Substitutions in a minibinder against a Gordonia DUF4333 protein

The target is a DUF4333 domain-containing protein from Gordonia.

Target sequence: MRARIAGGIAAAAVVFAGLTGCSVEASVGGKSVSKSELETKAKAALQPQVNVTFDEFRCQGGLELKTGKTQQCAIQFNNQWQIVNVTATDDDGKFNVKTVPGIVPQPEWAK

Starting binder sequence: SSSVEIEIEVGDRVLRIDASTFSNSDLERLESMLIDYVREVGSLLELKIMRSQFKKKYKEAKEEGDEELARILYQLIGTVKTVIAMFQ

In silico complex, binder last:
Amino acid sequence: MRARIAGGIAAAAVVFAGLTGCSVEASVGGKSVSKSELETKAKAALQPQVNVTFDEFRCQGGLELKTGKTQQCAIQFNNQWQIVNVTATDDDGKFNVKTVPGIVPQPEWAK
Amino acid sequence: SSSVEIEIEVGDRVLRIDASTFSNSDLERLESMLIDYVREVGSLLELKIMRSQFKKKYKEAKEEGDEELARILYQLIGTVKTVIAMFQ
Repeated sequence: MRARIAGGIAAAAVVFAGLTGCSVEASVGGKSVSKSELETKAKAALQPQVNVTFDEFRCQGGLELKTGKTQQCAIQFNNQWQIVNVTATDDDGKFNVKTVPGIVPQPEWAK
Repeated sequence: SSSVEIEIEVGDRVLRIDASTFSNSDLERLESMLIDYVREVGSLLELKIMRSQFKKKYKEAKEEGDEELARILYQLIGTVKTVIAMFQ
């Protein structure tokens, strides 16, 4: 669930910050992105937004760059694992990277 | 109405703060909810994300000249930092 922000002095404003995870957009070229390139690009996009250093950033596979395609990834931080979902947001190489709150066991595909 | 409302989602709970009535009790409520969250979830990552989000909104409020919102965000940042420090 996302916050709504309404700016301006003359209108009611809502400032939202939530423990719903961080969402950031990244971009690559081509029709698909490999597992290793996805890991590199998604990490590079997400890490500055959260101002932490991930110990691991692993993905189950690559991503087809077609709107609505998804890939599951995971970060290791503070010796614990969390899911990161990746979704292609257009057909031109843009994708969204979103953390999922909560600790999970290390995924088998991240071992 | 010209009120500013700050909505903070913590797990399944939502804290709503009216800027016109903002007080230390709001900070105490946030602190308690964040402590409960960290104890249940076991990770500080989301709190560090929240701190980053508040810092970004603080910068935006300063750039827009909204000093009242900036002051509130500054105090919210302090509360998040306090809870992070408790668990490090």

Nothing here is measured in a lab: every structure and every effect is a computed prediction.

Trial 1. Problem: The starting design, our first incumbent, has no reliable predicted placement on the target. What does K48Y, in its second helix, do? Solution: Computed binding goes up sharply. The binder now takes a defined position, with Y48 resting against target V52 and F77. An aromatic ring probably suits these nonpolar side chains better than a charged lysine does. K48Y is carried forward.

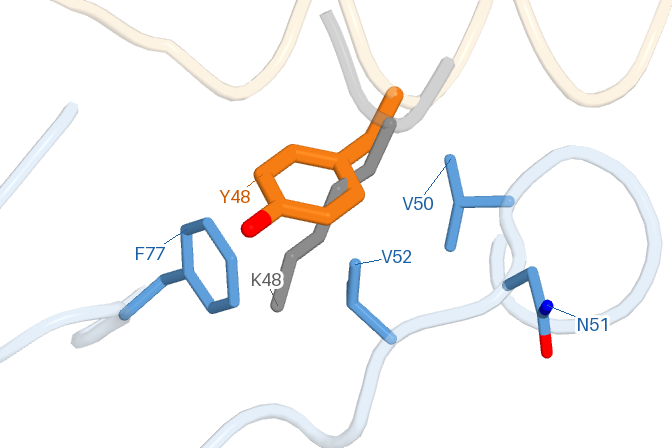
K48Y beside target V50, N51, V52 and F77, with the old side chain in gray, the new one in orange and target residues in blue. In every panel, a dashed line is a polar contact in that particular model; the description keeps to bonds found in a majority of the models.

Trial 2. Problem: What happens with E5F, in the binder's first strand? Solution: Computed binding holds about level. E5 makes a backbone-to-backbone hydrogen bond with target A6, whereas F5 only grazes target A13. The ring seems to find little to bury itself against, and the incumbent stays.

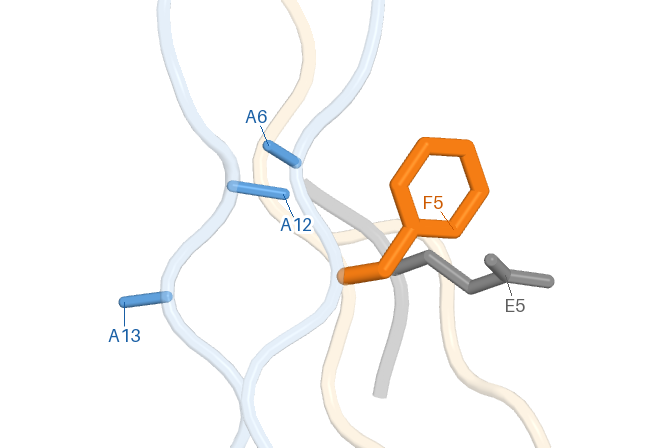
E5F with target A6, A12 and A13.

Trial 3. Problem: How does S43N, in the loop before the binder's second helix, fare? Solution: Computed binding goes down. S43 lies against target Q82, G102 and I103 and hydrogen-bonds to the G102 backbone. N43 still meets I103 but bonds to Q82 instead. Among other shifts, binder V41 leaves target P101, and binder L45 trades target Q82 and T99 for F54. The longer side chain may displace the loop and its neighbours. S43 stays.

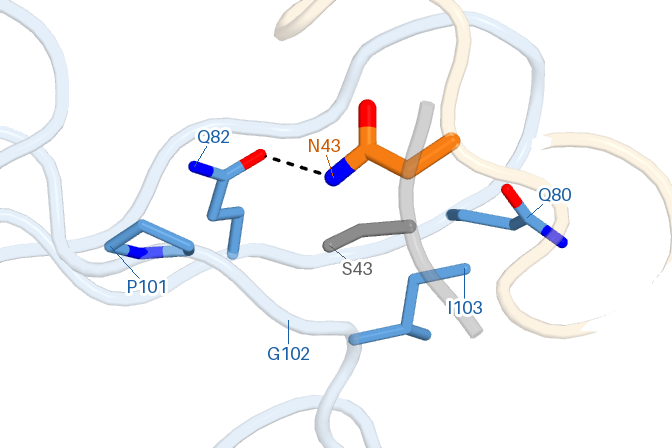
S43N among target Q80, Q82, P101, G102 and I103.

Trial 4. Problem: What follows from I49Y, in the binder's second helix? Solution: Computed binding goes up. I49 touches target C22 and V50, and Y49 keeps both while also reaching target Q49. Nearby, binder L45 gains target F54 and I75, and binder E46 gains a hydrogen bond to target T99, though binder S43 loses touch with target Q82. The larger ring plausibly covers more surface and helps seat the helix. The incumbent now carries K48Y+I49Y.

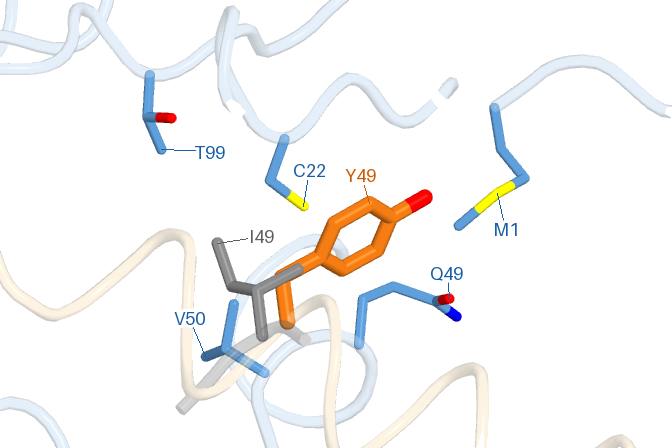
I49Y with target M1, C22, Q49, V50 and T99.

Trial 5. Problem: What is the effect of L45G, in the same helix? Solution: Computed binding goes down steeply. In the incumbent, L45 nestles among target V50, F54, I75, F77, Q82 and T99; with glycine, the binder can no longer be placed with confidence. Removing the side chain probably empties a largely hydrophobic pocket, and glycine may also loosen the helix. L45 is kept.

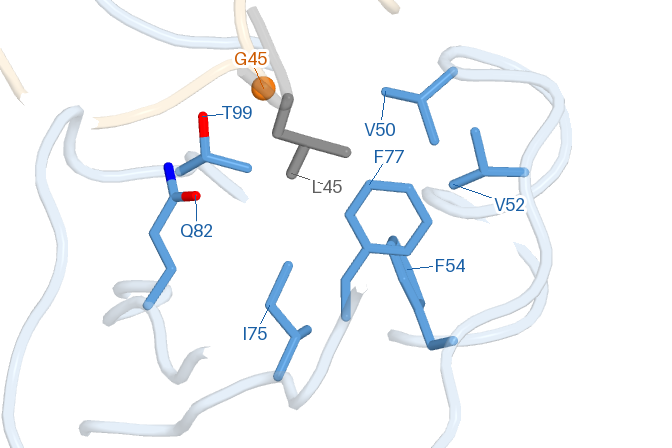
L45G laid onto the earlier design's pose, with target V50, V52, F54, I75, F77, Q82 and T99.

Trial 6. Problem: Where does I72A, in the binder's third helix, leave the design? Solution: Computed binding is about the same. Neither residue makes lasting contact with the target, which likely explains the tolerance. Binder V10 and L73 pick up target L19 and F16, respectively, to no evident benefit. The incumbent stands.

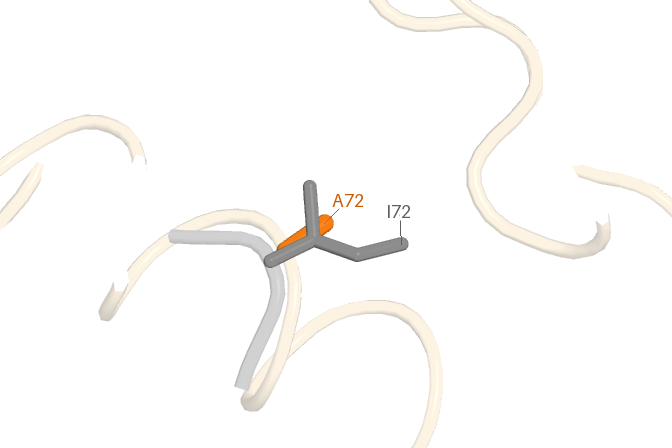
I72A, with no target residue near enough to draw.

Trial 7. Problem: What does S43D do in the binder's loop? Solution: It sends computed binding down. D43 hydrogen-bonds to target Q82, giving up serine's bond to the target G102 backbone and its fit against G102 and I103. Binder E46 loses its own bond to Q82 and gains bonds to the backbone of target L19 and G21, while binder L45 leaves target I75. Since neutral asparagine also loses ground, serine's small size and backbone bond probably matter more than charge. S43 remains.

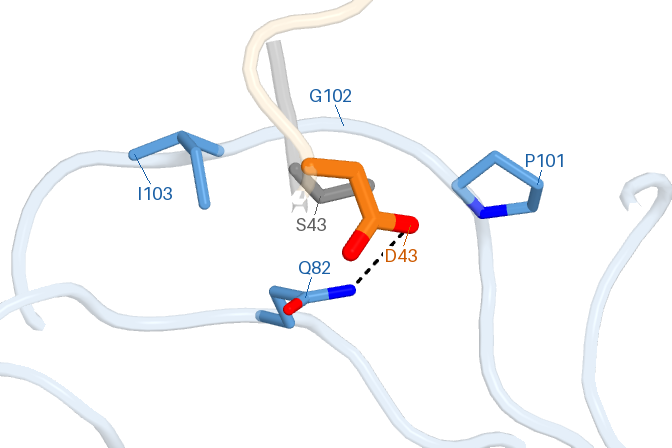
S43D beside target Q82, P101, G102 and I103.

Trial 8. Problem: How does the design respond to S3N, in a loop near the binder's N terminus? Solution: Computed binding hardly moves. S3 brushes target G7 and G8, and N3 forms a backbone-to-backbone hydrogen bond with G8. Such a bond needs no particular side chain, so asparagine itself may offer little. The substitution is not adopted.

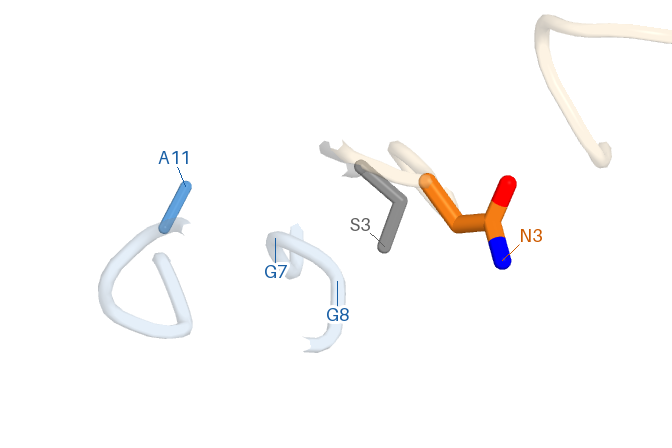
S3N near target G7, G8 and A11.

Trial 9. Problem: What comes of Y58R, farther along the binder's second helix? Solution: There is no real change in computed binding. Neither tyrosine nor arginine steadily engages the target, so this position appears to lie outside the interface. Binder V10 again gains target L19, and the incumbent is unchanged.

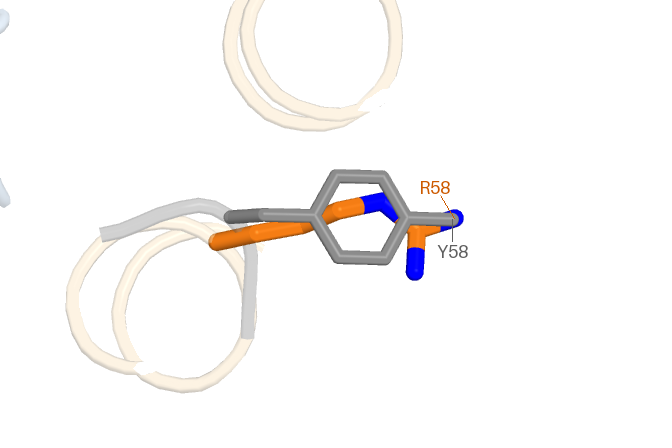
Y58R, with no target residue close enough to show.

Trial 10. Problem: What happens with E46L, early in the binder's second helix? Solution: Computed binding goes down a long way. E46 lies against target L19 and P101 and hydrogen-bonds to target Q82 and T99, while L46 merely skims target G18, G21 and C22. Binder S43 also loses its hold on target G102 and I103, and new hydrogen bonds elsewhere do not compensate. Leucine's side chain cannot accept hydrogen bonds, which suggests that the carboxylate helps position this end of the helix. E46 is retained.

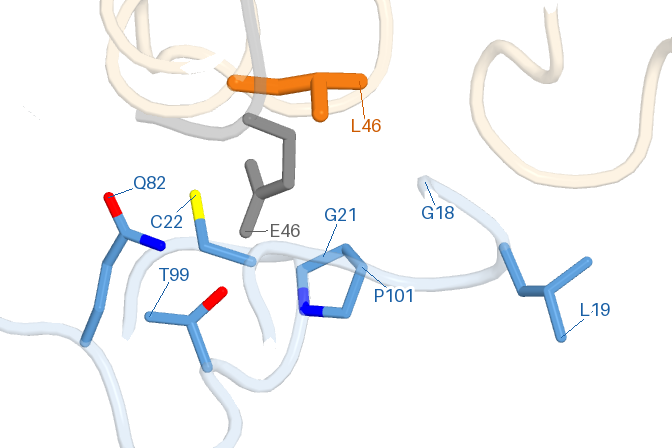
E46L with target G18, L19, G21, C22, Q82, T99 and P101.

Trial 11. Problem: What does S3F do at the binder's N-terminal end? Solution: Computed binding stays roughly where it is. In place of serine's faint contact with target G7 and G8, F3 bonds backbone to backbone with G8 and leans on target A12. With serine, asparagine and phenylalanine all faring alike, the position looks peripheral. The incumbent keeps S3.

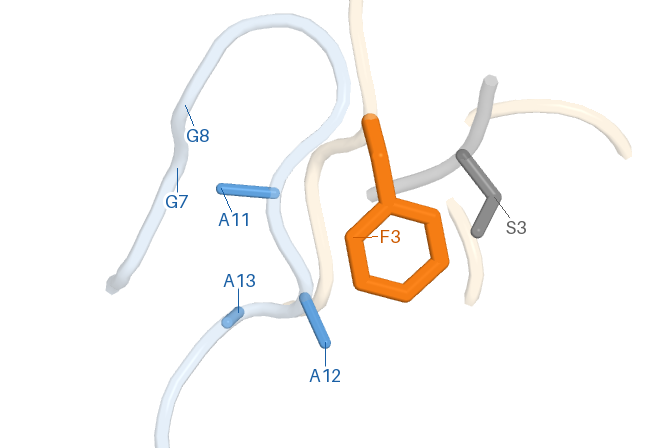
S3F near target G7, G8, A11, A12 and A13.

Trial 12. Problem: How does E9T, in the binder's first strand, turn out? Solution: Computed binding is essentially unchanged. E9 forms a salt bridge with target R2 and a hydrogen bond to the backbone of target G18. T9 instead pairs its backbone with those of target F16 and G18. Threonine generally suits strands, so better pairing may offset the lost salt bridge, or that bridge may simply contribute little. E9 stays.

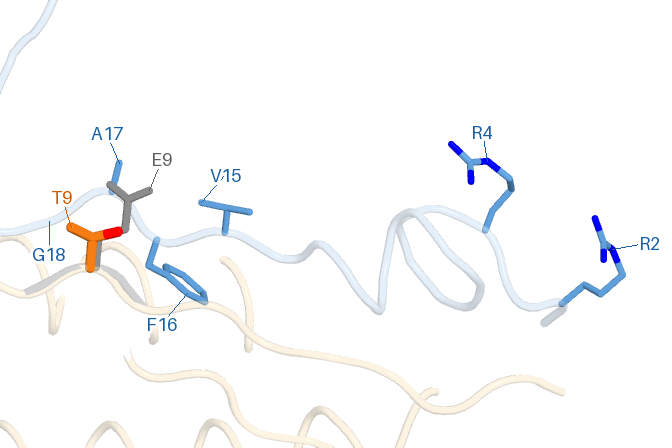
E9T alongside target R2, R4, V15, F16, A17 and G18.

Trial 13. Problem: What is the result of E46G, in the binder's second helix? Solution: Computed binding goes down heavily. G46 has only glancing contact with target L19 and C22, and glutamate's bonds to target Q82 and T99 are gone. Binder S43 switches its hydrogen bond from target G102 to Q82, and binder L45 loses target F54. Glycine may weaken the helix, but helix-friendly leucine also does badly, so the missing glutamate contacts are the likelier shared cause. The incumbent holds.

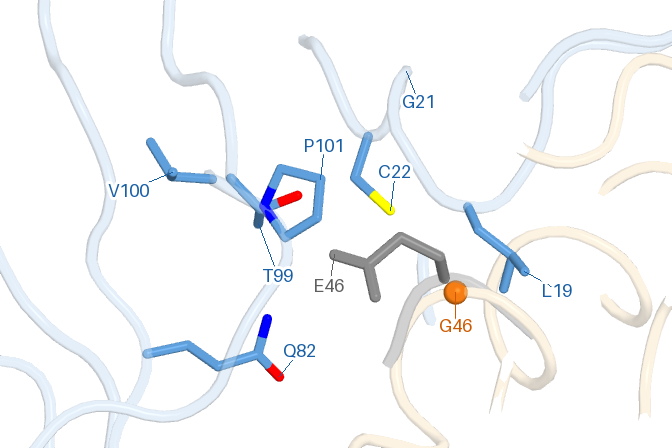
E46G with target L19, G21, C22, Q82, T99, V100 and P101.

Trial 14. Problem: And what of E46P, at the same position? Solution: Down goes computed binding, by a wide margin. No dependable arrangement of the complex emerges, so there are no new contacts to read. Proline lacks the carboxylate that bonds to target Q82 and T99, and its ring may also constrain the backbone unfavourably. The substitution is dropped.

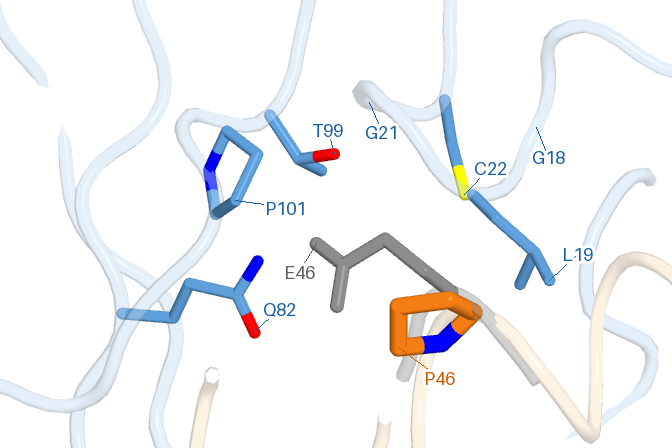
E46P with target G18, L19, G21, C22, Q82, T99 and P101.

Trial 15. Problem: How does L45F, one residue earlier in the binder, compare with the incumbent? Solution: Computed binding goes down. F45 keeps leucine's contacts with target V50, F54, I75, F77 and T99, but not Q82, and the binder gains contacts elsewhere, including its S52 against target V50. These changes do not clearly explain the decline. Perhaps the rigid ring fills the pocket less comfortably than leucine, while still serving better than glycine. L45 remains.

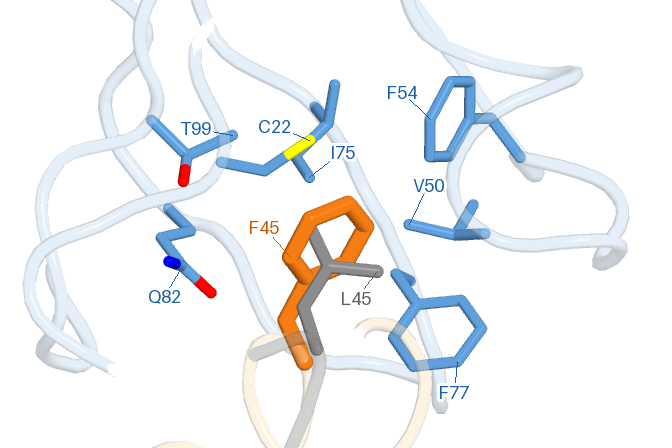
L45F among target C22, V50, F54, I75, F77, Q82 and T99.

Trial 16. Problem: What does Y37F, in the binder's first helix, bring? Solution: Computed binding remains about even. Y37 rests on target L19 and hydrogen-bonds to its backbone, whereas F37, lacking the hydroxyl, just brushes target P101. Binder L45 also loses target I75, and binder E46 its bond to target T99. These contacts seem dispensable here. The incumbent is unchanged.

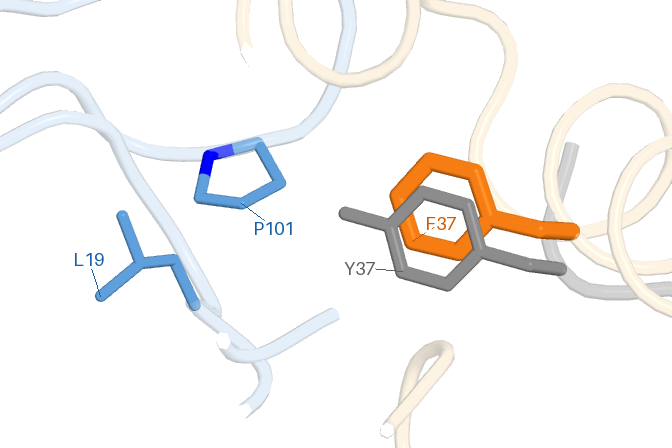
Y37F beside target L19 and P101.

Trial 17. Problem: What happens at that position with Y37M? Solution: Computed binding shows little change. M37 settles against target G18 in place of tyrosine's contacts with target L19, and binder L45 and E46 again lose their respective links to target I75 and T99. Position 37 apparently needs neither the hydroxyl nor the ring. Y37 stays.

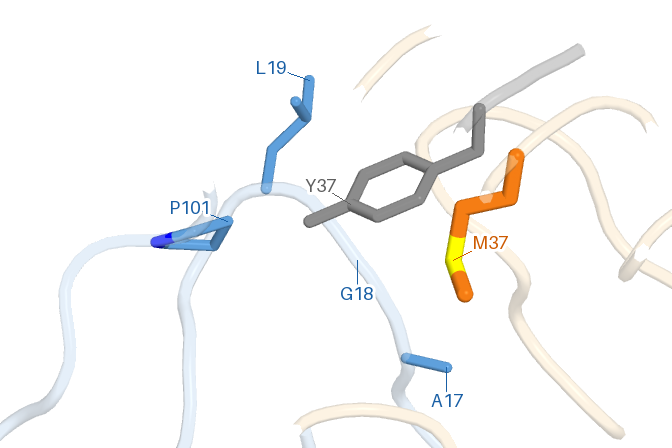
Y37M beside target A17, G18, L19 and P101.

The best design overall is K48Y+I49Y. Its computed binding is far above that of the start, and its interface is predicted with moderate confidence.

Final binder sequence: SSSVEIEIEVGDRVLRIDASTFSNSDLERLESMLIDYVREVGSLLELYYMRSQFKKKYKEAKEEGDEELARILYQLIGTVKTVIAMFQ

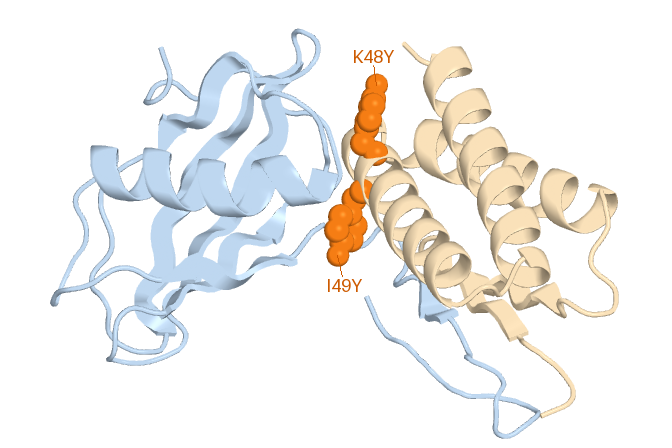
The final complex, with the target in pale blue, the binder in pale orange and the side chains from K48Y+I49Y as orange spheres.

What, then, does this target want from a binder? The predictions favor an interface carried by the start of the binder's second helix and the loop before it. They favor tyrosine at 48, against target V52 and F77, and at 49, against target C22, Q49 and V50. At binder position 45 they favor leucine, a medium-sized hydrophobic side chain, in the pocket lined by target V50, F54, I75 and F77. Beside this nonpolar patch, they favor two polar binder residues: E46, accepting hydrogen bonds from target Q82 and T99, and the small S43, bonding to the backbone of target G102.

In the binder, the predictions argue against glycine or phenylalanine at 45, leucine, glycine or proline at 46, and asparagine or aspartate at 43. The binder's first strand pairs with target V14 and F16 in the model, but the substitutions tried at binder positions 3, 5 and 9 leave computed binding about level, as do those at 37, 58 and 72.